Nanobody variants against a VapC family toxin

Our target is a VapC family toxin from a type II toxin-antitoxin system of Glycomyces. The site draws together helices, strands and loops, mixing hydrophobic side chains with charged and polar ones.

Here is the target: MTDGLELSALGLLDTCTVIDFSEIDRAHLPKISAVCTITMAELEAGPHAARDDTAEEVRRRQRLQWAQVSFPDPLPFDRQAAATYGSAHLLYLSAGRKPRKFFADLLIASVAIANQLPLYTRNAKDFEPLRSMLDIREV

And here is our starting nanobody: QLQLVESGGGLVQAGGSMRLSCAASGSISNYQMGWHRQAPGKQRELVAAILRRTKLYDDSVKGRFTISRDNTKNTVYLQMNSLKVEDTAVYYCARLGSRKPGEKNYWGQGTQVTVSS

Predicted structure:
Amino acid sequence: MTDGLELSALGLLDTCTVIDFSEIDRAHLPKISAVCTITMAELEAGPHAARDDTAEEVRRRQRLQWAQVSFPDPLPFDRQAAATYGSAHLLYLSAGRKPRKFFADLLIASVAIANQLPLYTRNAKDFEPLRSMLDIREV
Amino acid sequence: QLQLVESGGGLVQAGGSMRLSCAASGSISNYQMGWHRQAPGKQRELVAAILRRTKLYDDSVKGRFTISRDNTKNTVYLQMNSLKVEDTAVYYCARLGSRKPGEKNYWGQGTQVTVSS
């Protein structure tokens, strides 16, 4: 029997995918989802960014709390991810994109590449320049 | 050719504990390792993975199972506590093929875990 591609077993979710997690069909997500510390930082900032909208601030605080419980051991942005970032940055420049516009995405993608994980995203086009280094899965 | 050999399975009563070991014939230090299980009539499913030091678990086993490894012994462990009848399965150690699309896992032969009520 051919083992085939090990689909949906383990993957890194980008921030948008974490935000929409409850809306995504579980069949389209990895069996075990990971997040990285960059996503946790974006979620930590979320309630404060919505401080002038009480209902949205509450929603974002509830989301943060859920994510903290669900992902208690996020993957760090470490030295290997930092080394990967240079190549990712160059690929965006070569594709005519501004790396600064995609900064958080590039940091998250660098964690995925350094950990040899597919990246699950709502916006695969945002990562398109990285297809040579990264398995991108749109959900 | 990498070989993975599981041991430590057997019969245990619900609420009990069991520790599985997976001995690798080569270095595992730079690889993602996982434990999968296959219950009767079910598909094989990943239940725990270890990436360097980060440990990840399926929701069905969080708080009850702990994956670990000893790179000097090329061995991966699965500590299973508070076992339930639904944990009954053949447990497989795997080196996860996640470095590129289409990369295959390397599997052990499996060890049976049976949890009786």
């Amino acid at each position: 029997m051919t083992d085939g591609l090990e689909l949906s077993a383990l993957g890194l979710l980008d921030t948008c995918t974490v935000i929409d997690f409850s809306e995504i069909d579980r069949a389209h997500l990895p069996k075990i989802s990971a997040v990285c510390t960059i996503t946790m930082a974006e979620l930590e900032a979320g309630p404060h960014a919505a401080r002038d909208d009480t209902a949205e601030e509450v929603r974002r605080r509830q989301r943060l709390q859920w994510a903290q419980v669900s992902f208690p051991d996020p993957l760090p942005f470490d030295r290997q991810a930092a080394a990967t970032y240079g190549s990712a940055h160059l690929l965006y420049l070569s594709a005519g994109r501004k790396p600064r516009k995609f900064f958080a995405d590039l940091l998250i993608a660098s964690v995925a590449i350094a950990n040899q994980l597919p990246l699950y995203t709502r916006n695969a086009k945002d990562f398109e320049p990285l297809r040579s280094m990264l398995d991108i899965r749109e959900v | 050719q990498l070989q993975l050999v599981e041991s430590g399975g057997g019969l245990v009563q619900a609420g009990g504990s069991m520790r599985l070991s997976c001995a690798a014939s080569g270095s595992i230090s730079n690889y993602q390792m996982g434990w999968h299980r296959q219950a009767p009539g079910k598909q094989r499913e990943l239940v725990a993975a270890i990436l360097r030091r980060t440990k990840l678990y399926d929701d069905s086993v969080k708080g009850r199972f702990t994956i670990s490894r000893d790179n000097t012994k090329n061995t991966v462990y699965l500590q299973m506590n508070s076992l339930k009848v639904e944990d009954t399965a053949v447990y497989y150690c795997a080196r996860l093929g996640s470095r590129k699309p289409g990369e295959k896992n390397y599997w052990g032969q499996g060890t049976q875990v049976t949890v009786s009520s």

Every structure and binding effect here is computed, not measured. Numbering runs sequentially along each chain, not by an antibody scheme. Each candidate makes its swaps in the running best binder, initially the starting nanobody.

1. Following Asp58→Ile, the binder is predicted to bind far more weakly. In CDR2, Asp58 forms a salt bridge with target Lys31 and rests against target Ile32. Isoleucine touches both but has no charge, and binder Glu45 also stops packing against that lysine. The missing charge pair is the likely cost.

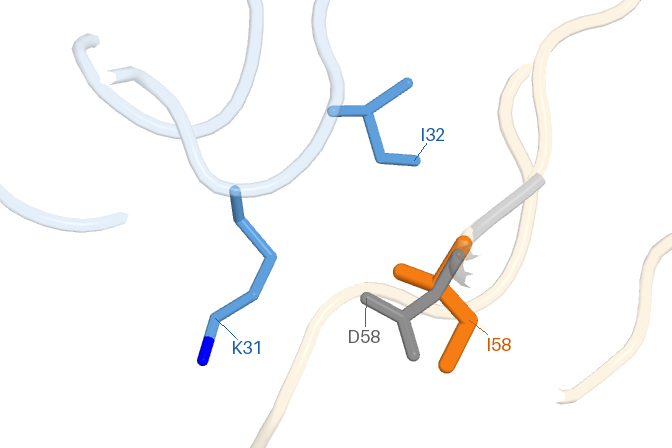
Asp58→Ile beside target Lys31 and Ile32, with the old side chain gray, the new one orange and target residues blue. Only one of the repeated predictions is pictured each time, with dashes for its possible hydrogen bonds; the text follows the consensus of the predictions, so the two can differ.

2. Next, Asp58→Asn/Asn105→Tyr: predicted to be looser than the running best. Asn58 keeps aspartate's shape but loses the salt bridge, only grazing target Lys31 and Ile32. In CDR3, Tyr105 settles against target Glu6, which the old asparagine hardly reaches. We might suspect the lost charge, though neither swap is isolated.

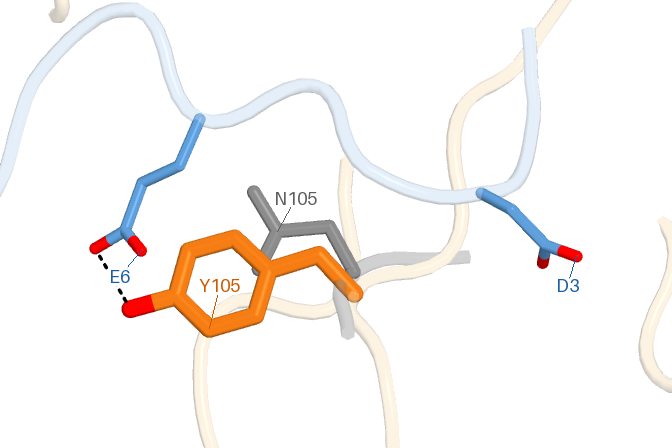
Asn105→Tyr beside target Asp3 and Glu6.

3. Asp58→Trp/Asn105→Tyr makes predicted binding weaker. Trp58 keeps contact with target Ile32 but gives up the bridge to target Lys31. Tyr105 now lies against target Leu7 and hydrogen-bonds to its backbone, apparently without making up the difference.

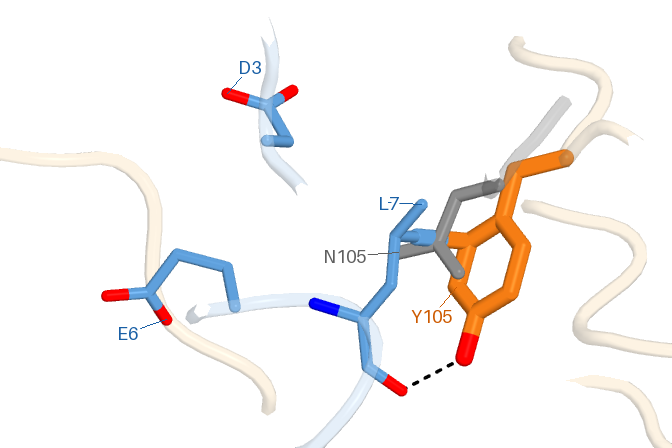
Asn105→Tyr with target Asp3, Glu6 and Leu7.

4. Once Asp58→Glu is in place, the modelled binder holds the target more loosely. Notice that glutamate keeps both the salt bridge to target Lys31 and the contact with target Ile32. So charge alone seems insufficient, and aspartate's shorter reach may fit better.

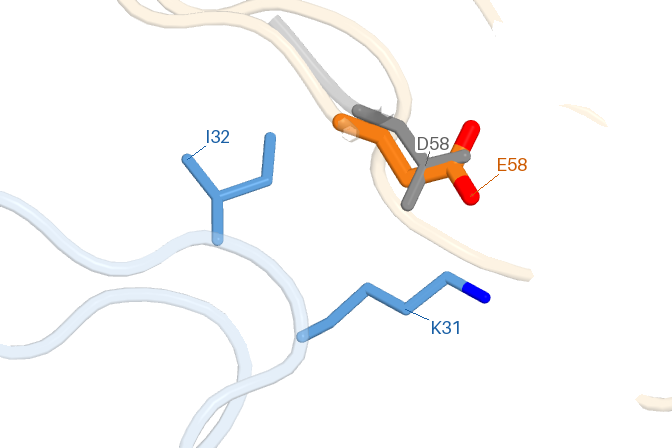
Asp58→Glu beside target Lys31 and Ile32.

5. For Asn105→Lys, we'd expect binding on par with the running best's. Asparagine only brushes target Asp3 and Glu6, whereas lysine forms a salt bridge with that glutamate. Perhaps the pairing merely repays the cost of displacing water. We leave the swap behind.

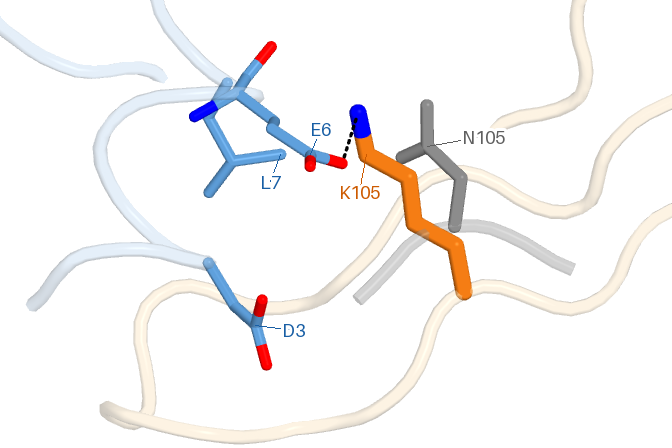
Asn105→Lys near target Asp3, Glu6 and Leu7.

6. Following Leu56→Ile, computed binding is far weaker. In CDR2, Leu56 nestles against target Leu10 and Ala34, both on strands. The variant cannot be placed reliably on the target, so we have no new contacts to read. Branching closer to the backbone may spoil the fit.

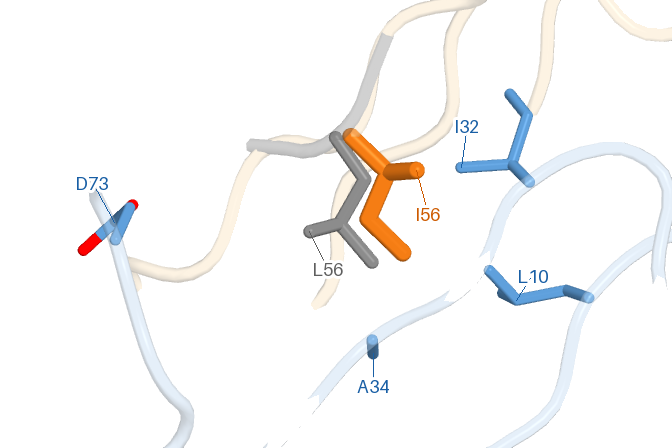
Leu56→Ile laid onto the earlier design's pose, with target Leu10, Ile32, Ala34 and Asp73.

7. Now Arg99→Thr: probably indistinguishable from the running best in predicted binding. This CDR3 arginine leans on target Gln116, while threonine just skims target Gln116, Leu117 and Asp135. That packing seems to matter little, and we stay with the starting nanobody.

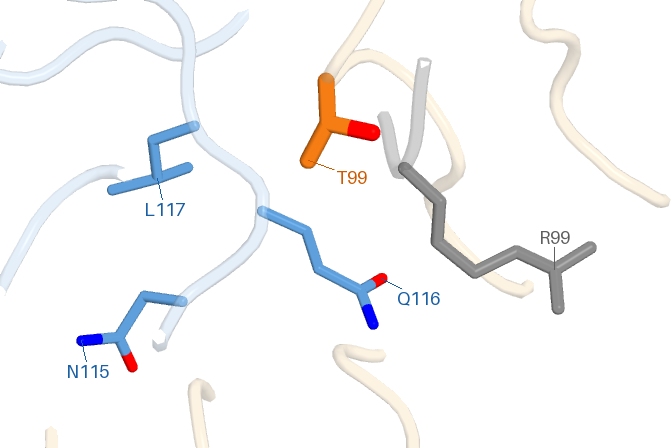
Arg99→Thr near target Asn115, Gln116 and Leu117.

8. Arg52→Lys/Glu103→Leu makes predicted binding stronger. In CDR2, Lys52 keeps arginine's hydrogen bond to target Gln80 and adds a salt bridge to target Asp78, while binder Thr54 gains contact with target Asp73. Position 103, in CDR3, has no lasting target contact before or after. That points toward the lysine, but we cannot separate the swaps. Both enter the running best.

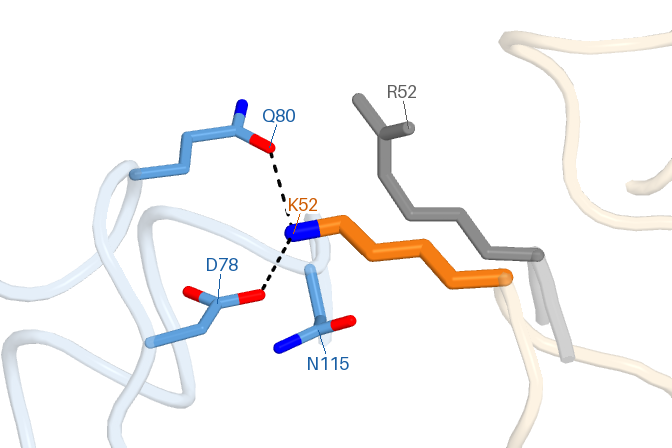
Arg52→Lys with target Asp78, Gln80 and Asn115.

9. Once Leu51→Ile is in place, the binder is predicted to bind more tightly. This CDR2 leucine touches target Leu75 and Leu117; isoleucine keeps both and adds target Leu10 and Asn115. Binder Lys52 also gains a hydrogen bond to that asparagine. A snugger fit seems to outweigh what goes: binder Leu46 and Ala49 leave target Leu10, and binder Ser98 loses its hydrogen bond to target Gln116. We carry Ile51 forward.

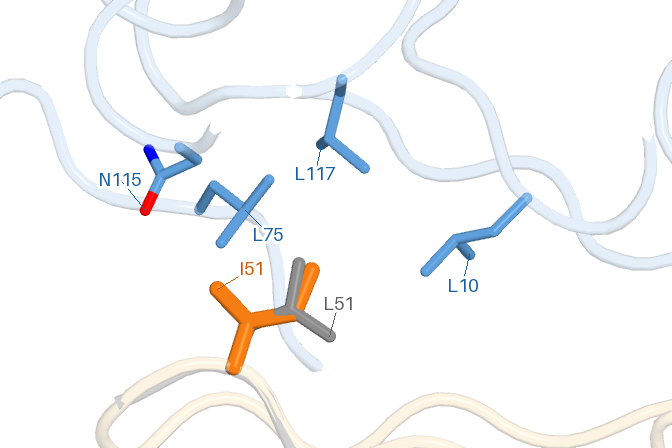
Leu51→Ile among target Leu10, Leu75, Asn115 and Leu117.

10. For Leu56→Phe, we'd expect binding to match the running best's. Leucine here touches target Ala34, and the ring reaches target Leu10 and Leu75 as well, but binder Lys52 loses its hydrogen bond to target Asn115. Gain and loss may cancel, and we keep leucine.

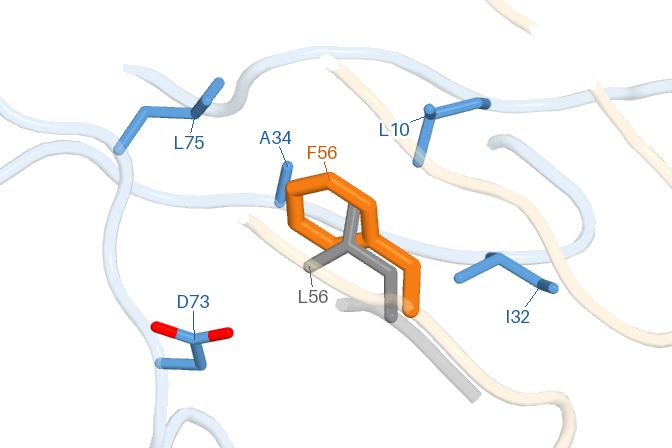
Leu56→Phe with target Leu10, Ile32, Ala34, Asp73 and Leu75.

11. Following Arg99→Thr, now on the updated binder, modelled binding is about as strong as before. Here arginine contacts target Leu7, Leu134 and Asp135 and hydrogen-bonds to the backbone of target Met133. Threonine instead meets target Pro118 and Asp135. Again arginine's contacts look replaceable, though it stays.

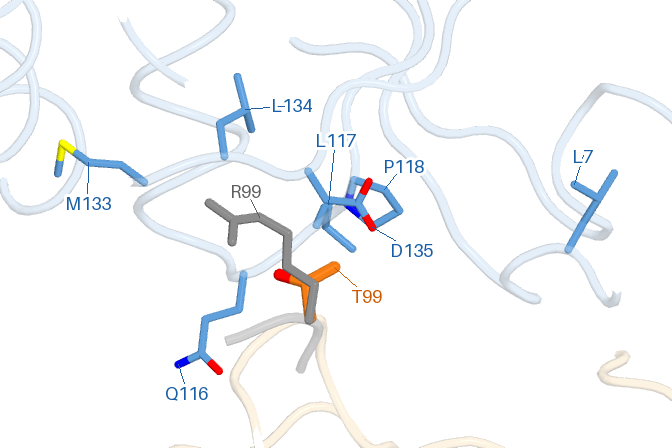
Arg99→Thr amid target Leu7, Pro118, Met133, Leu134 and Asp135.

12. Take Lys52→Asn: predicted to be looser than the running best. Lysine bridges to target Asp78 and hydrogen-bonds to target Gln80 and Asn115. Asparagine scarcely reaches the last of these, and is presumably too short and too neutral to sustain that network.

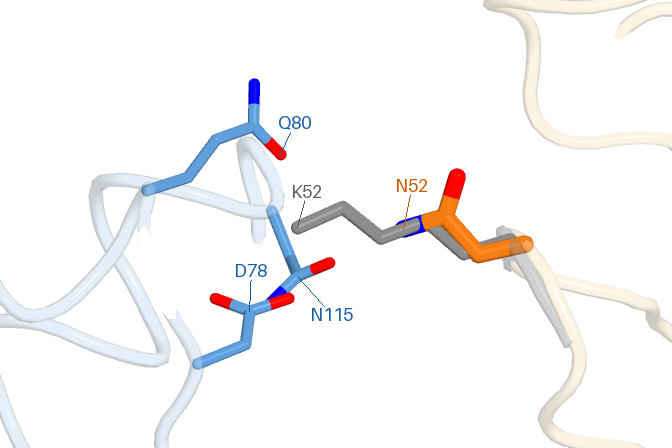
Lys52→Asn beside target Asp78, Gln80 and Asn115.

13. Lys52→Glu makes computed binding weaker. The same network disappears, and glutamate finds no stable target contact. Its negative charge is probably unwelcome near target Asp78, and we keep lysine.

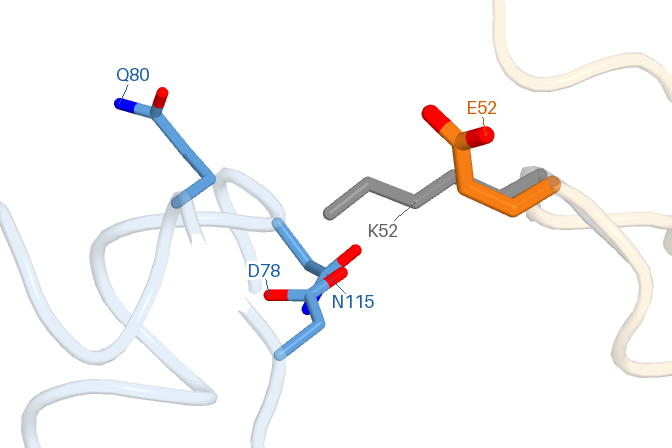
Lys52→Glu beside target Asp78, Gln80 and Asn115.

14. Once Thr54→Arg is in place, the binder is predicted to bind far more loosely. In CDR2, threonine sits against target Asp73 and Leu75. Arginine keeps both, reaches target Pro76 and forms a salt bridge with target Asp73. These contacts don't explain the drop; the loop may simply accommodate a long side chain poorly.

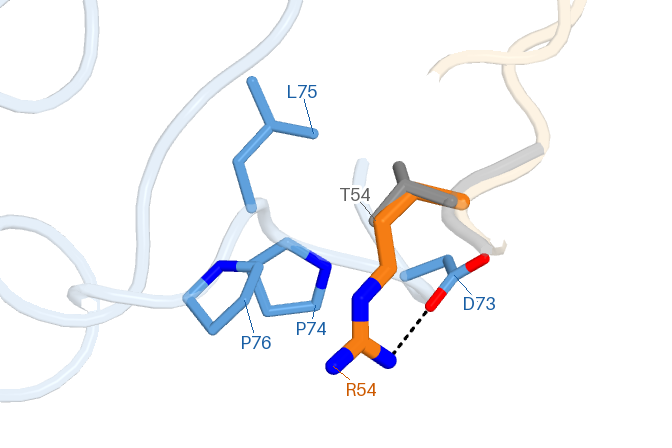
Thr54→Arg along target Asp73, Pro74, Leu75 and Pro76.

15. For Gln32→Arg, we'd expect stronger binding than the running best's. This CDR1 position keeps its hydrogen bond to the backbone of target Asn115, and the longer arginine also lies against target Gln116. Elsewhere, binder Arg44 and Trp107 pick up target Met1, while binder Ile51 loses target Leu10. The extra reach plausibly helps, and Arg32 joins the running best.

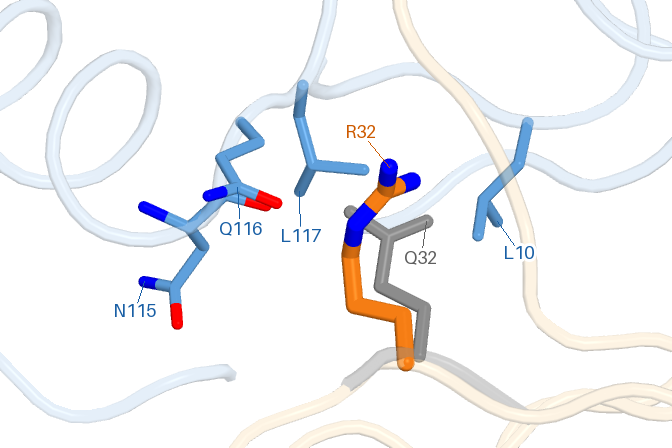
Gln32→Arg with target Leu10, Asn115, Gln116 and Leu117.

16. Following Gly97→His, the binder is expected to bind more weakly. Either residue at this CDR3 position only grazes target Glu6 and Leu7, yet binder Arg32 loses its hold on target Asn115 and Gln116. The cost looks indirect: glycine may allow a loop shape that histidine disturbs.

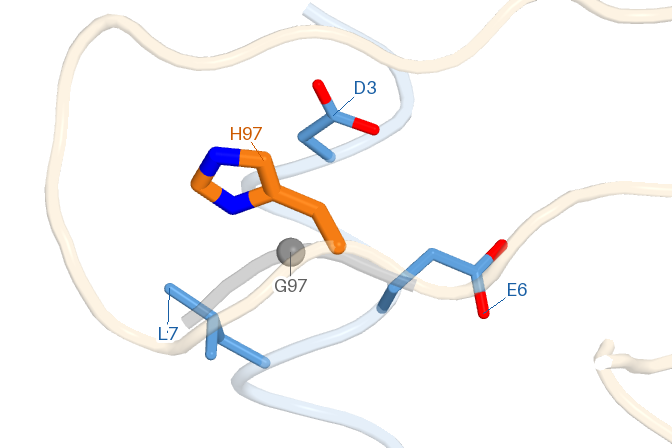
Gly97→His near target Asp3, Glu6 and Leu7.

17. Consider Leu96→Tyr: predicted to be looser than the running best. This CDR3 leucine lightly touches target Glu6 and Leu10, while tyrosine makes no persistent target contact. Despite some gains elsewhere, binder Lys100 loses its hydrogen bond to the backbone of target Arg131 and its packing against target Leu134. The larger ring may shift the loop.

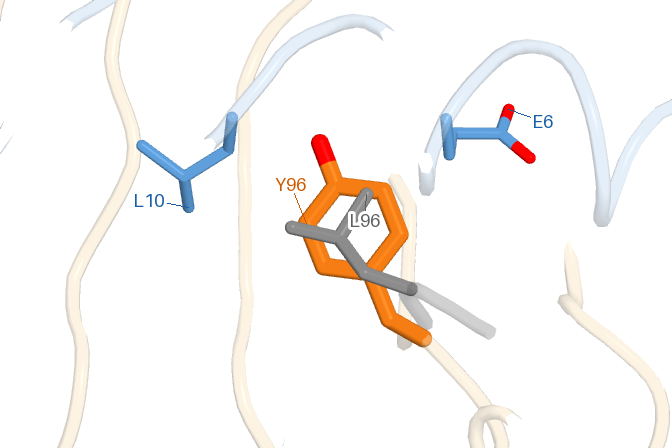
Leu96→Tyr near target Glu6 and Leu10.

18. Arg99→Ala/Asn105→Thr makes predicted binding about the same. Ala99 keeps target Asp135 and loses target Leu7, but also removes a positive charge near target Arg137. Thr105 hydrogen-bonds to target Glu6, where asparagine bonds to target Asp3. These trades may balance, and neither swap is kept.

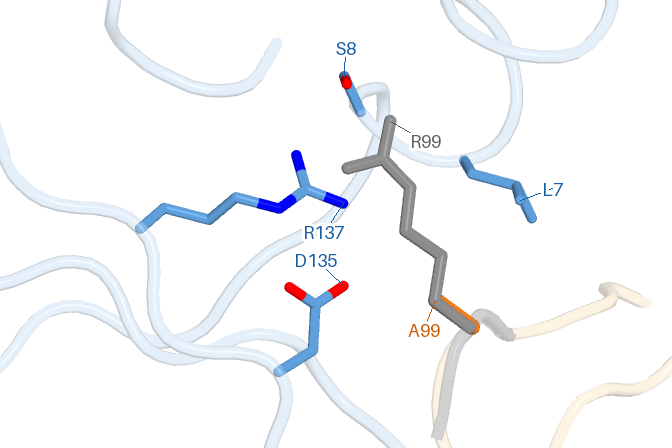
Arg99→Ala with target Leu7, Ser8, Asp135 and Arg137.

So our overall best is candidate 15, which carries Gln32→Arg/Leu51→Ile/Arg52→Lys/Glu103→Leu. It is predicted to bind far more strongly than the start, with a confidently modelled interface.

Here is its sequence: QLQLVESGGGLVQAGGSMRLSCAASGSISNYRMGWHRQAPGKQRELVAAIIKRTKLYDDSVKGRFTISRDNTKNTVYLQMNSLKVEDTAVYYCARLGSRKPGLKNYWGQGTQVTVSS

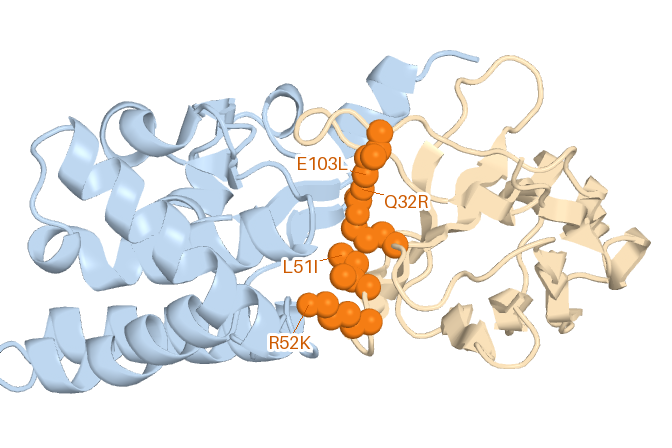
The whole final complex, with the target pale blue, the binder pale orange and side chains that differ from the start as orange spheres.

What, then, does this target want? The predictions put much of the interface on the binder's CDR2. They favor aspartate at 58, short and negative, facing target Lys31, and lysine at 52, long and positive, reaching target Asp78, Gln80 and Asn115. For hydrophobic packing, they favor isoleucine at binder position 51, against target Leu75 and Leu117, and leucine or phenylalanine at 56, against target Ala34. They also prefer the compact threonine at binder position 54 and, in CDR1, arginine at 32 beside target Asn115 and Gln116.

In the binder's CDR3, positions 99 and 105 accept several swaps with no predicted gain, whereas the bulkier replacements for Leu96 and Gly97 fare worse. The predictions also argue against removing the charge at binder positions 52 or 58, lengthening 58, or placing isoleucine at 56 or arginine at 54. And they caution us that an added contact, even a salt bridge, need not mean tighter predicted binding.